The target was a copper chaperone-like protein from Leptospira: MKEIRLTVEGMTCLHCLKTIESALKEAGFTGKANLENREVVYYGKGTTEELSKVKETILKKGYKPE

The starting binder was an antibody Fv: VH: EVQLVESGGGLVQPGGSLRLSCAASGFTFSNSDMHWVRQAPGKGLEWVASIELPEGDTSYADSVKGRFTISADTSKNTAYLQMNSLRAEDTAVYYCARLGSGFSPNIGGYFDYWGQGTLVTVSS VL: DIQMTQSPSSLSASVGDRVTITCRASQSISKYLAWYQQKPGKAPKLLIYSATTLQSGVPSRFSGSRSGTDFTLTISSLQPEDFATYYCQQSNTYSFTFGQGTKVEIK

Here is the predicted structure of the unmutated complex.
């Protein structure tokens, strides 16, 4: 398991952070977000399939990953 | 005028339960981010829990996860903190607070209104 | 986890003094820091948010500044009502960590 980071366009407020963190948790991921870098960090294997699921989860909430 | 009024504090034995209430007025409660912040006697402030309305999304500090539940009743403009399996280290004044600027870009978050607090004492 | 370390833990000052309180974050938090004042038996009161922005109704003798991970609250001329405990709080993440507080006492 390793630390995987992605930038999320539109994640500019605390509500945004909470929305994304909650959505990732519901999808089975442990992730944390920060305002400084507009960055989500999660722990995983880093496979293409896994990353696609994470990005889809964020996109469904109206935010643009990477 | 924004007002937050906590109630329900008291003396309780370890392992016991207590429910705190936070009655809100002077703002649109159903579209707000409500938090509990506690302060042990003679100590600093510790964030405890939040509920974001209207969605009802909750968050908890690690120290209270699995023991405390935050909830809200928008018909009564009231937030609640159900505290179970209480421990001596939960002894504190519990404040409810409103998070300002949760939706404002690039501002961060701050607690712009606080209640007067309600004391919870967990002691044998 | 982001730790907020305040210094000093306490200080004694006279009315009219310039007072500075420092809060250091254990990692970068950009400008996402707030300052609060708390008097005995009362709830905290917001003074400053986003490191430097004065909350409405707060006297202009209060100011905030940032240099990297070091944040400073300054009271330009201490008044009798300013004797209190001051806290910083980060919100770079959804965890809202507070500093341990700085007590400002009458000399």

Residues are numbered sequentially along each chain, and the binder's are marked heavy or light. The site spanned a target helix carrying Leu14, His15 and Lys18, the preceding loop at Thr12, and a strand and loop running through Asn34, Leu35 and Glu36. The heavy chain met Thr12 and the helix, while the light chain reached from the helix to Glu36.

All structures and outcomes here are computed predictions, untested by experiment. Each variant was built on the best design so far, the parent, and compared with it.

## Heavy D57N/F103L, light Y94F

Heavy Asp57 in CDR-H2 had grazed target Lys18 and Ser22, heavy Phe103 in CDR-H3 had rested on His15, and light Tyr94 in CDR-L3 had lain against Lys18. With these changes, the binder was predicted to grip the target less well. No reliable pose emerged, so there were no new contacts to read. Losing a charge, an aromatic ring or a hydroxyl could each have mattered.

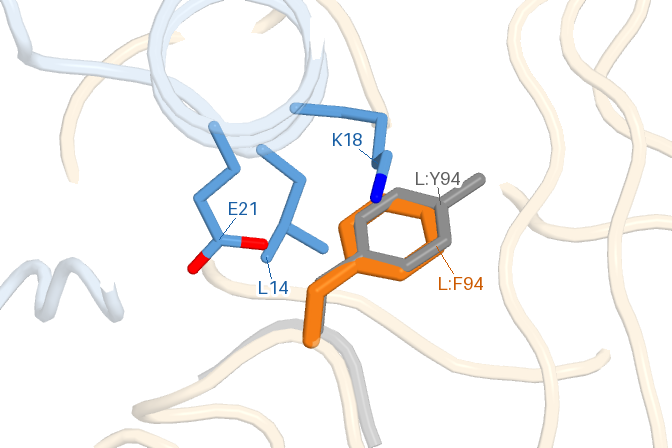
Light Y94F near target Leu14, Lys18 and Glu21, with the old side chain gray, the new one orange and target residues blue. Here and below, any dashes link polar atoms that lie close in one sampled model; only those that persist from model to model count as bonds in the text.

## Heavy G109S

Heavy Gly109 in CDR-H3 had only brushed target Leu14. With G109S applied, predicted binding was reduced, and the complex had no dependable pose. So faint a contact explains little, though the loop may have needed glycine's backbone freedom or its lack of a side chain.

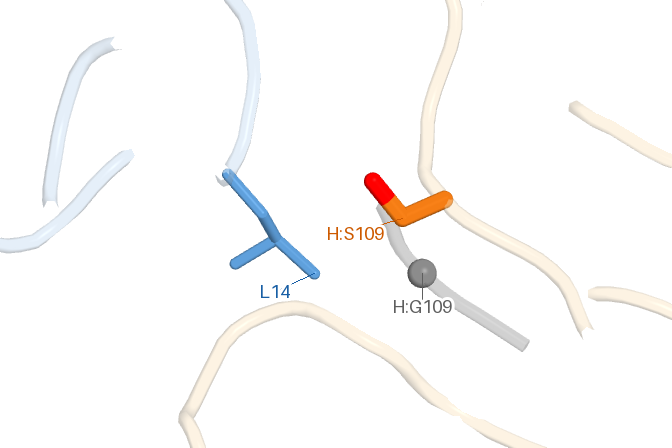
Heavy G109S beside target Leu14.

## Light Y32D

Light Tyr32 in CDR-L1 had packed against target Leu35. The Y32D form was predicted to perform worse than the parent and could not be placed with confidence. Aspartate probably made a poor cover for leucine, and its negative charge may have been unwelcome near target Glu36.

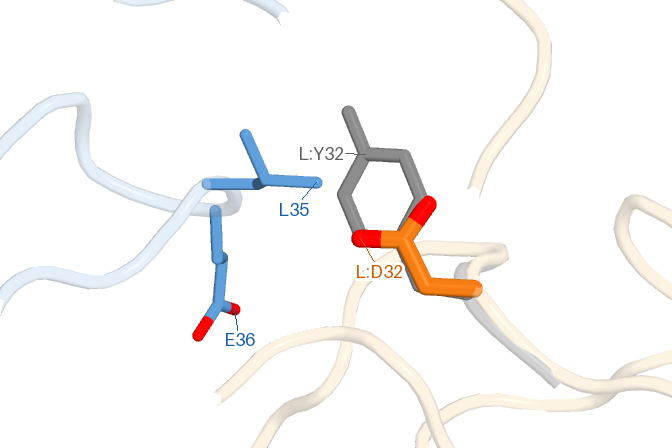
Light Y32D, laid onto the parent's pose, with target Leu35 and Glu36.

## Heavy S59E/G102N/P105D

Heavy Ser59 in CDR-H2 had touched and hydrogen-bonded to target Lys18. In CDR-H3, heavy Gly102 had made backbone hydrogen bonds with the main chain of Leu14 and His15, and heavy Pro105 had skimmed Thr12 and Cys13. The modelled grip was weaker, and the pose uncertain. Glutamate near a lysine looks attractive, but any benefit may have been outweighed by disturbing CDR-H3.

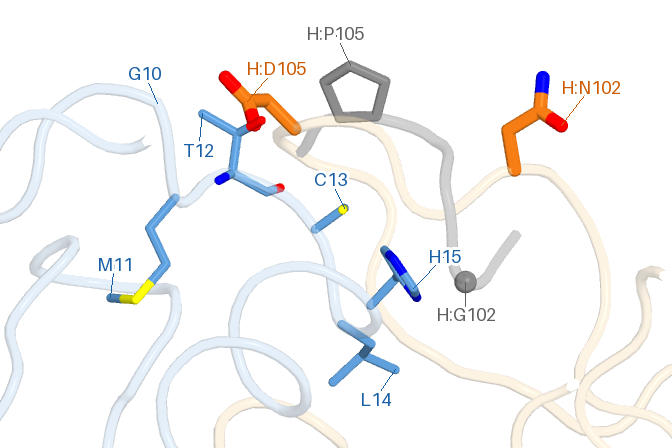
Heavy G102N/P105D, laid onto the parent's pose, with target Thr12, Cys13, Leu14 and His15.

## Heavy F103M

Heavy Phe103 had leaned on target His15. With F103M alone, binding was expected to fall, and no clear pose was found. Methionine is hydrophobic but flexible, so a flat ring probably suited the imidazole better. The earlier variant with leucine here was consistent with that reading.

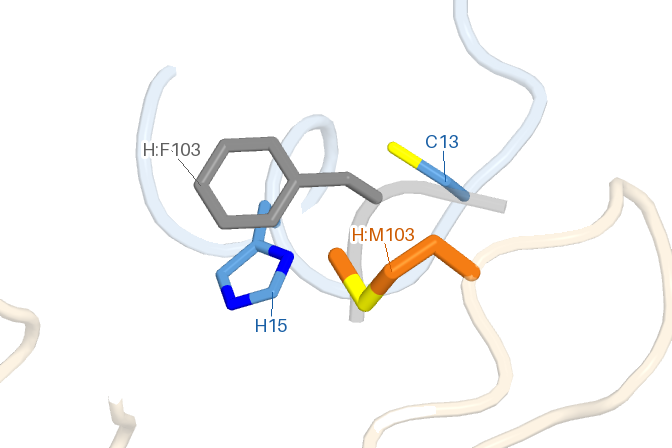
Heavy F103M near target Cys13 and His15.

## Heavy G102S/P105V, light S91G

Heavy Gly102 had bonded to the backbone of target Leu14 and His15, heavy Pro105 had glanced off Thr12 and Cys13, and light Ser91 in CDR-L3 had sat at the edge of Leu14 and Leu35. This form fell below the parent in prediction, without a settled pose. Both variants that replaced the proline had lost ground, hinting that it shaped the loop, though neither isolated it.

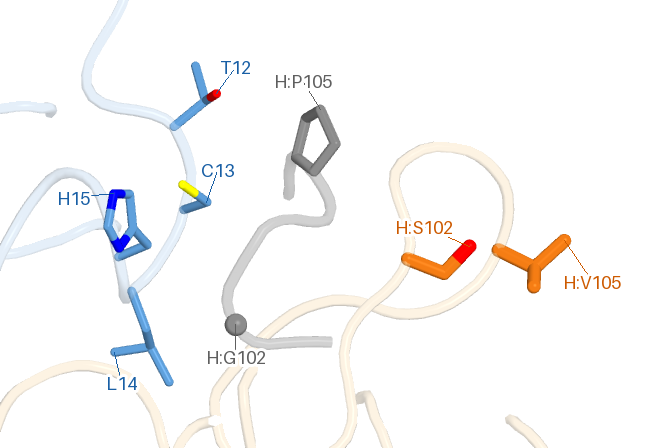
Heavy G102S/P105V, laid onto the parent's pose, with target Thr12, Cys13, Leu14 and His15.

## Heavy G102R, light Y32F/F96L

Heavy Gly102 had held the main chain of target Leu14 and His15, light Tyr32 had covered Leu35, and light Phe96 in CDR-L3 had pressed on Leu14. With these changes, the binder was predicted to grip better, and it became the parent.

Heavy Arg102 kept both backbone bonds, so glycine was not required there. Light Phe32 still covered Leu35, suggesting that the ring mattered more than the hydroxyl. Light Leu96 made no lasting contact, but heavy Leu99 and light Tyr94 now packed against Leu14, and light Ser95 hydrogen-bonded to target Lys32. Repacking around Leu14 may have helped, although no single change could be credited.

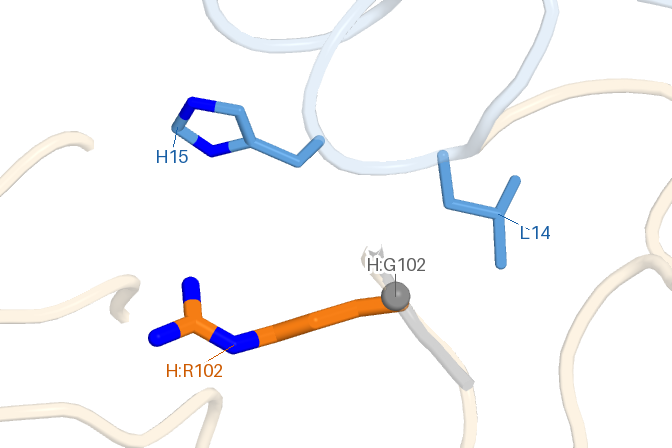
Heavy G102R beside target Leu14 and His15.

## Heavy N106T, light S28F/Y94R

Heavy Asn106 in CDR-H3 had shared a backbone hydrogen bond with target Thr12, light Ser28 in CDR-L1 had hydrogen-bonded to Glu36, and light Tyr94 had lain across Leu14 and Lys18. With these changes applied, computed binding was greatly reduced, and no trustworthy pose remained. Phenylalanine could not replace the serine's hydrogen bond, and arginine brought positive charge toward Lys18. Either might have contributed, as might a β-branched threonine in CDR-H3.

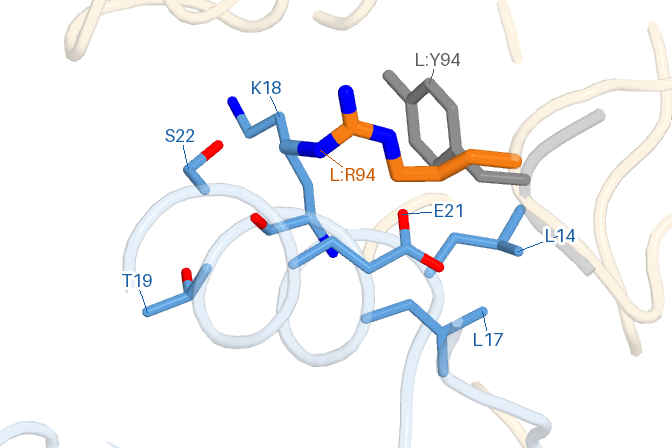
Light Y94R near target Leu14, Leu17, Lys18 and Glu21.

## Heavy D57P/L99V, light S30P

Heavy Asp57 had rested against target Lys18 and Ser22, heavy Leu99 in CDR-H3 against Leu14, and light Ser30 in CDR-L1 against Glu36. This form was predicted to perform far worse than the parent, and its placement was unresolved. The prolines may have distorted their loops, and the shorter valine may have fallen short of Leu14.

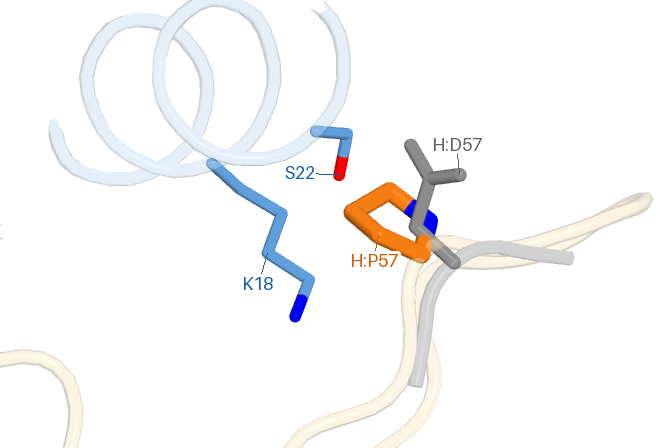
Heavy D57P, laid onto the parent's pose, with target Lys18 and Ser22.

## Light S28N/F32I/Y94K

Light Ser28 had bonded to target Glu36, light Phe32 had covered Leu35, and light Tyr94 had spanned Leu14 and Lys18. The predicted grip was much weaker, with no convincing pose. Two aromatic contacts were removed at once, and a positive charge again replaced the tyrosine near Lys18. Both were plausible causes, but their effects could not be separated from that of S28N.

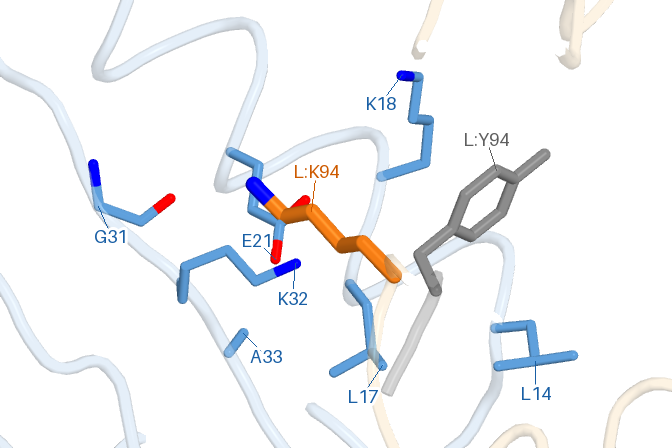
Light Y94K, laid onto the parent's pose, with target Leu14, Leu17, Lys18 and Glu21.

## Light S91R

Light Ser91 had made only glancing contact with target Leu14 and Leu35. With S91R applied, modelled binding dropped sharply and the pose became unreliable. A long, charged side chain probably found neither room nor a partner beside the two leucines. Slight contact had evidently not meant free space.

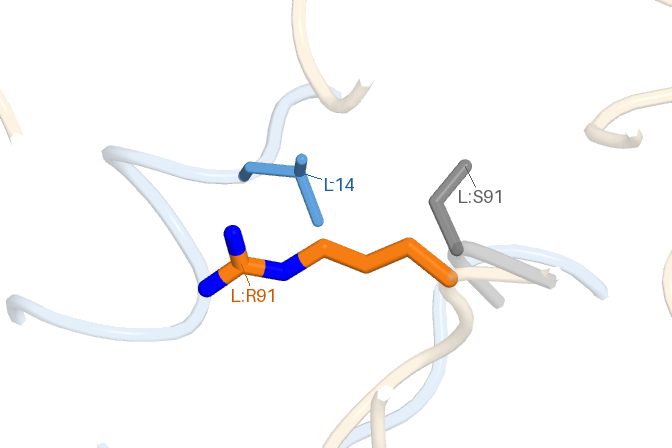
Light S91R, laid onto the parent's pose, with target Leu14.

## Light S95G

Light Ser95 in CDR-L3 had hydrogen-bonded to target Lys32. The S95G form was predicted to outperform the parent and took its place.

Light Gly95 scarcely reached Lys32, but contacts shifted across the interface. Heavy Asp33 in CDR-H1 now touched and hydrogen-bonded to target His15, while heavy Arg102 gave up its backbone bonds to Leu14 and His15 and packed against His15 instead. A more flexible CDR-L3 may have let the Fv settle differently, gaining more than the lost bonds had provided.

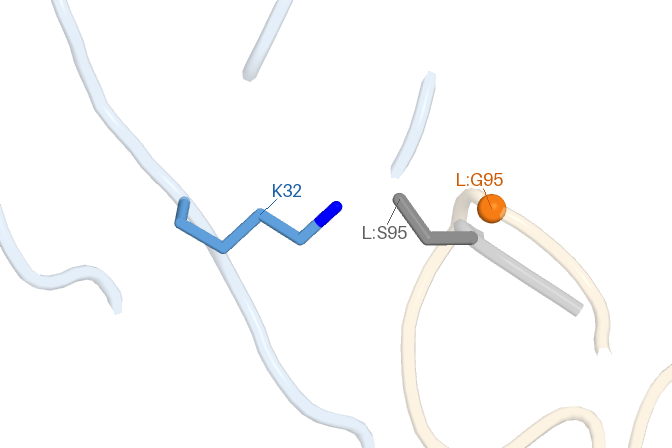
Light S95G beside target Lys32.

## Light I29N

Light Ile29 in CDR-L1 had hardly touched target Glu36. With I29N, the binder was predicted to grip far less well, and no firm pose was obtained. The contact did not account for so large a loss. This residue usually points inward and anchors CDR-L1, so a polar replacement may have unsettled the loop facing Leu35 and Glu36.

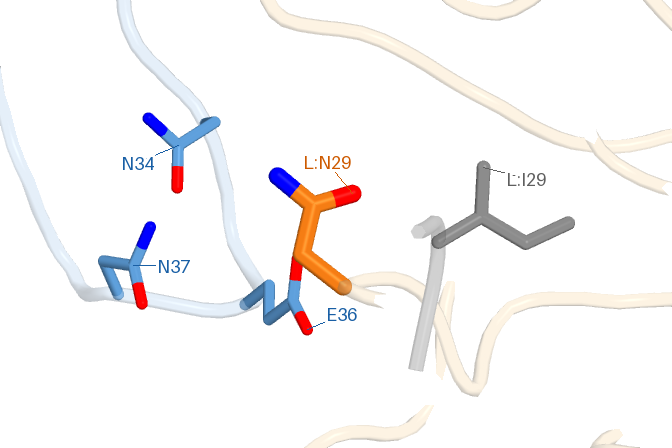
Light I29N, laid onto the parent's pose, with target Asn34, Glu36 and Asn37.

## Heavy D57E/L99F, light S91Y

Heavy Asp57 had lain against target Ser22, heavy Leu99 had packed against Leu14, and light Ser91 had bordered Leu14 and Leu35. With these changes applied, binding was expected to be much reduced, and the complex lacked a credible pose. All three side chains grew, two of them beside Leu14. Crowding there seemed likely and would fit the S91R result, but was not isolated.

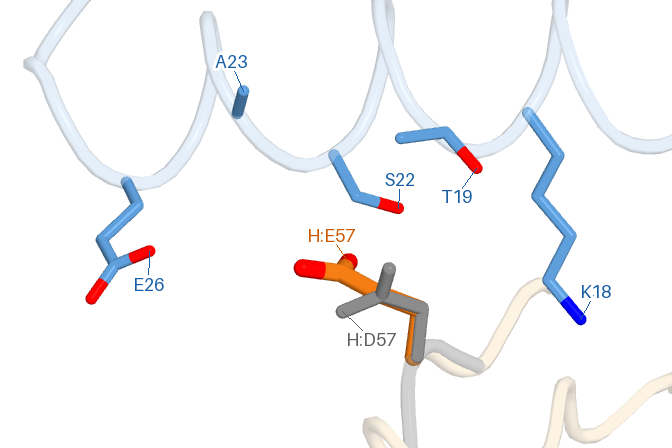
Heavy D57E, laid onto the parent's pose, with target Lys18, Thr19, Ser22 and Glu26.

## Heavy E55H

Heavy Glu55 in CDR-H2 had hydrogen-bonded to target His15. The E55H form fared worse than the parent in prediction.

Heavy His55 merely grazed target Glu26. Heavy Asp33 also lost its hold on His15, and light Tyr94 lost a contact with Leu17. Heavy Arg102 regained its backbone bonds and heavy Asp57 met Lys18 again, but these did not compensate. The two carboxylates had probably worked together to hold His15.

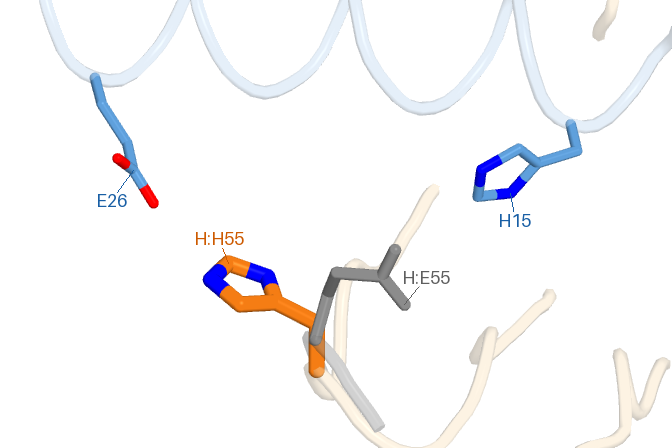
Heavy E55H with target His15 and Glu26.

## Light N92E

Light Asn92 in CDR-L3 had paired its backbone with that of target Leu35, and its side chain had hydrogen-bonded to the main chain of Leu35 and Glu36. With N92E, the computed grip was far weaker, and no pose could be trusted. Glutamate is longer and lacks the amide's hydrogen-bond donor, so it probably broke this close fit while bringing like charge toward Glu36.

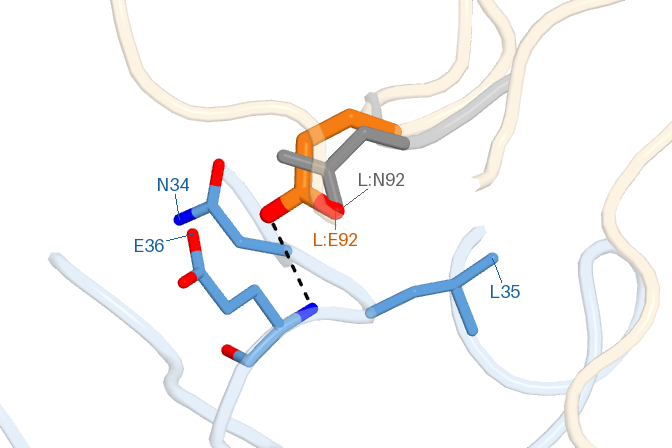
Light N92E with target Asn34, Leu35 and Glu36.

## Heavy E52L

Heavy Glu52 in CDR-H2 had packed against target His15 and Lys18 and hydrogen-bonded to Thr19. With E52L applied, predicted binding was greatly enhanced, and the change was kept.

Heavy Leu52 retained both packing contacts without the Thr19 bond. The site probably preferred a nonpolar surface against the histidine ring and the lysine's hydrocarbon stem. Leucine may also have avoided the cost of burying another carboxylate near heavy Asp33 and Glu55.

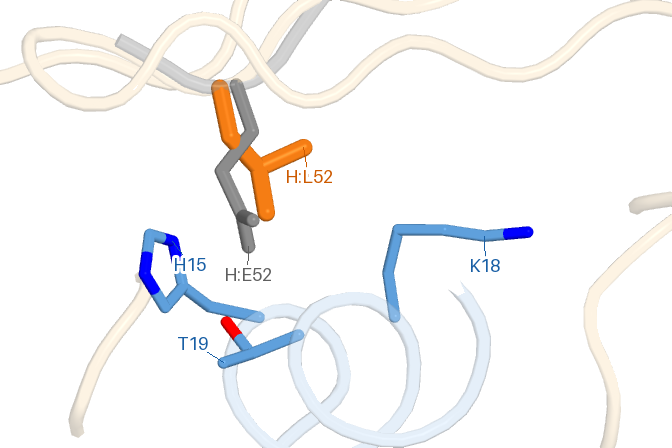
Heavy E52L with target His15, Lys18 and Thr19.

## The resulting design

The best design carried heavy E52L/G102R and light Y32F/S95G/F96L: VH: EVQLVESGGGLVQPGGSLRLSCAASGFTFSNSDMHWVRQAPGKGLEWVASILLPEGDTSYADSVKGRFTISADTSKNTAYLQMNSLRAEDTAVYYCARLGSRFSPNIGGYFDYWGQGTLVTVSS VL: DIQMTQSPSSLSASVGDRVTITCRASQSISKFLAWYQQKPGKAPKLLIYSATTLQSGVPSRFSGSRSGTDFTLTISSLQPEDFATYYCQQSNTYGLTFGQGTKVEIK

It was predicted to bind far better than the start, with a confidently modelled interface.

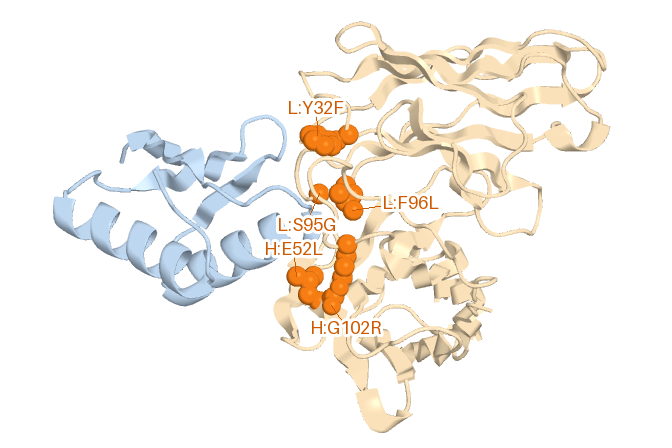
The whole final complex, with the target pale blue, the binder pale orange and side chains that differ from the start as orange spheres.

On the target helix, the predictions favored surrounding His15 with carboxylates at heavy 33 and 55, an aromatic ring at heavy 103, and packing from heavy Arg102 and Leu52. That nonpolar leucine also met Lys18, alongside heavy Ser59 and light Tyr94. Target Leu14 was covered by heavy Leu99, light Tyr94 and light Leu96, which did make contact in the final model. Light Tyr94 also reached Leu17 and bonded through its backbone to Lys32, with glycine preferred next door at light 95.

At the target's loops, heavy Asn106 held the Thr12 backbone. The predictions favored a ring at light 32 over Leu35 and asparagine at light 92 against the main chain, while light Ser28 supplied a hydrogen bond to Glu36.

They disfavored acids at light 32 or 92, a long charged residue at light 91, and replacing heavy Gly109 or light Ile29, despite their faint contacts. Positive charge at light 94, added bulk around Leu14, and adding or removing loop prolines also looked unfavorable, though only in combined changes.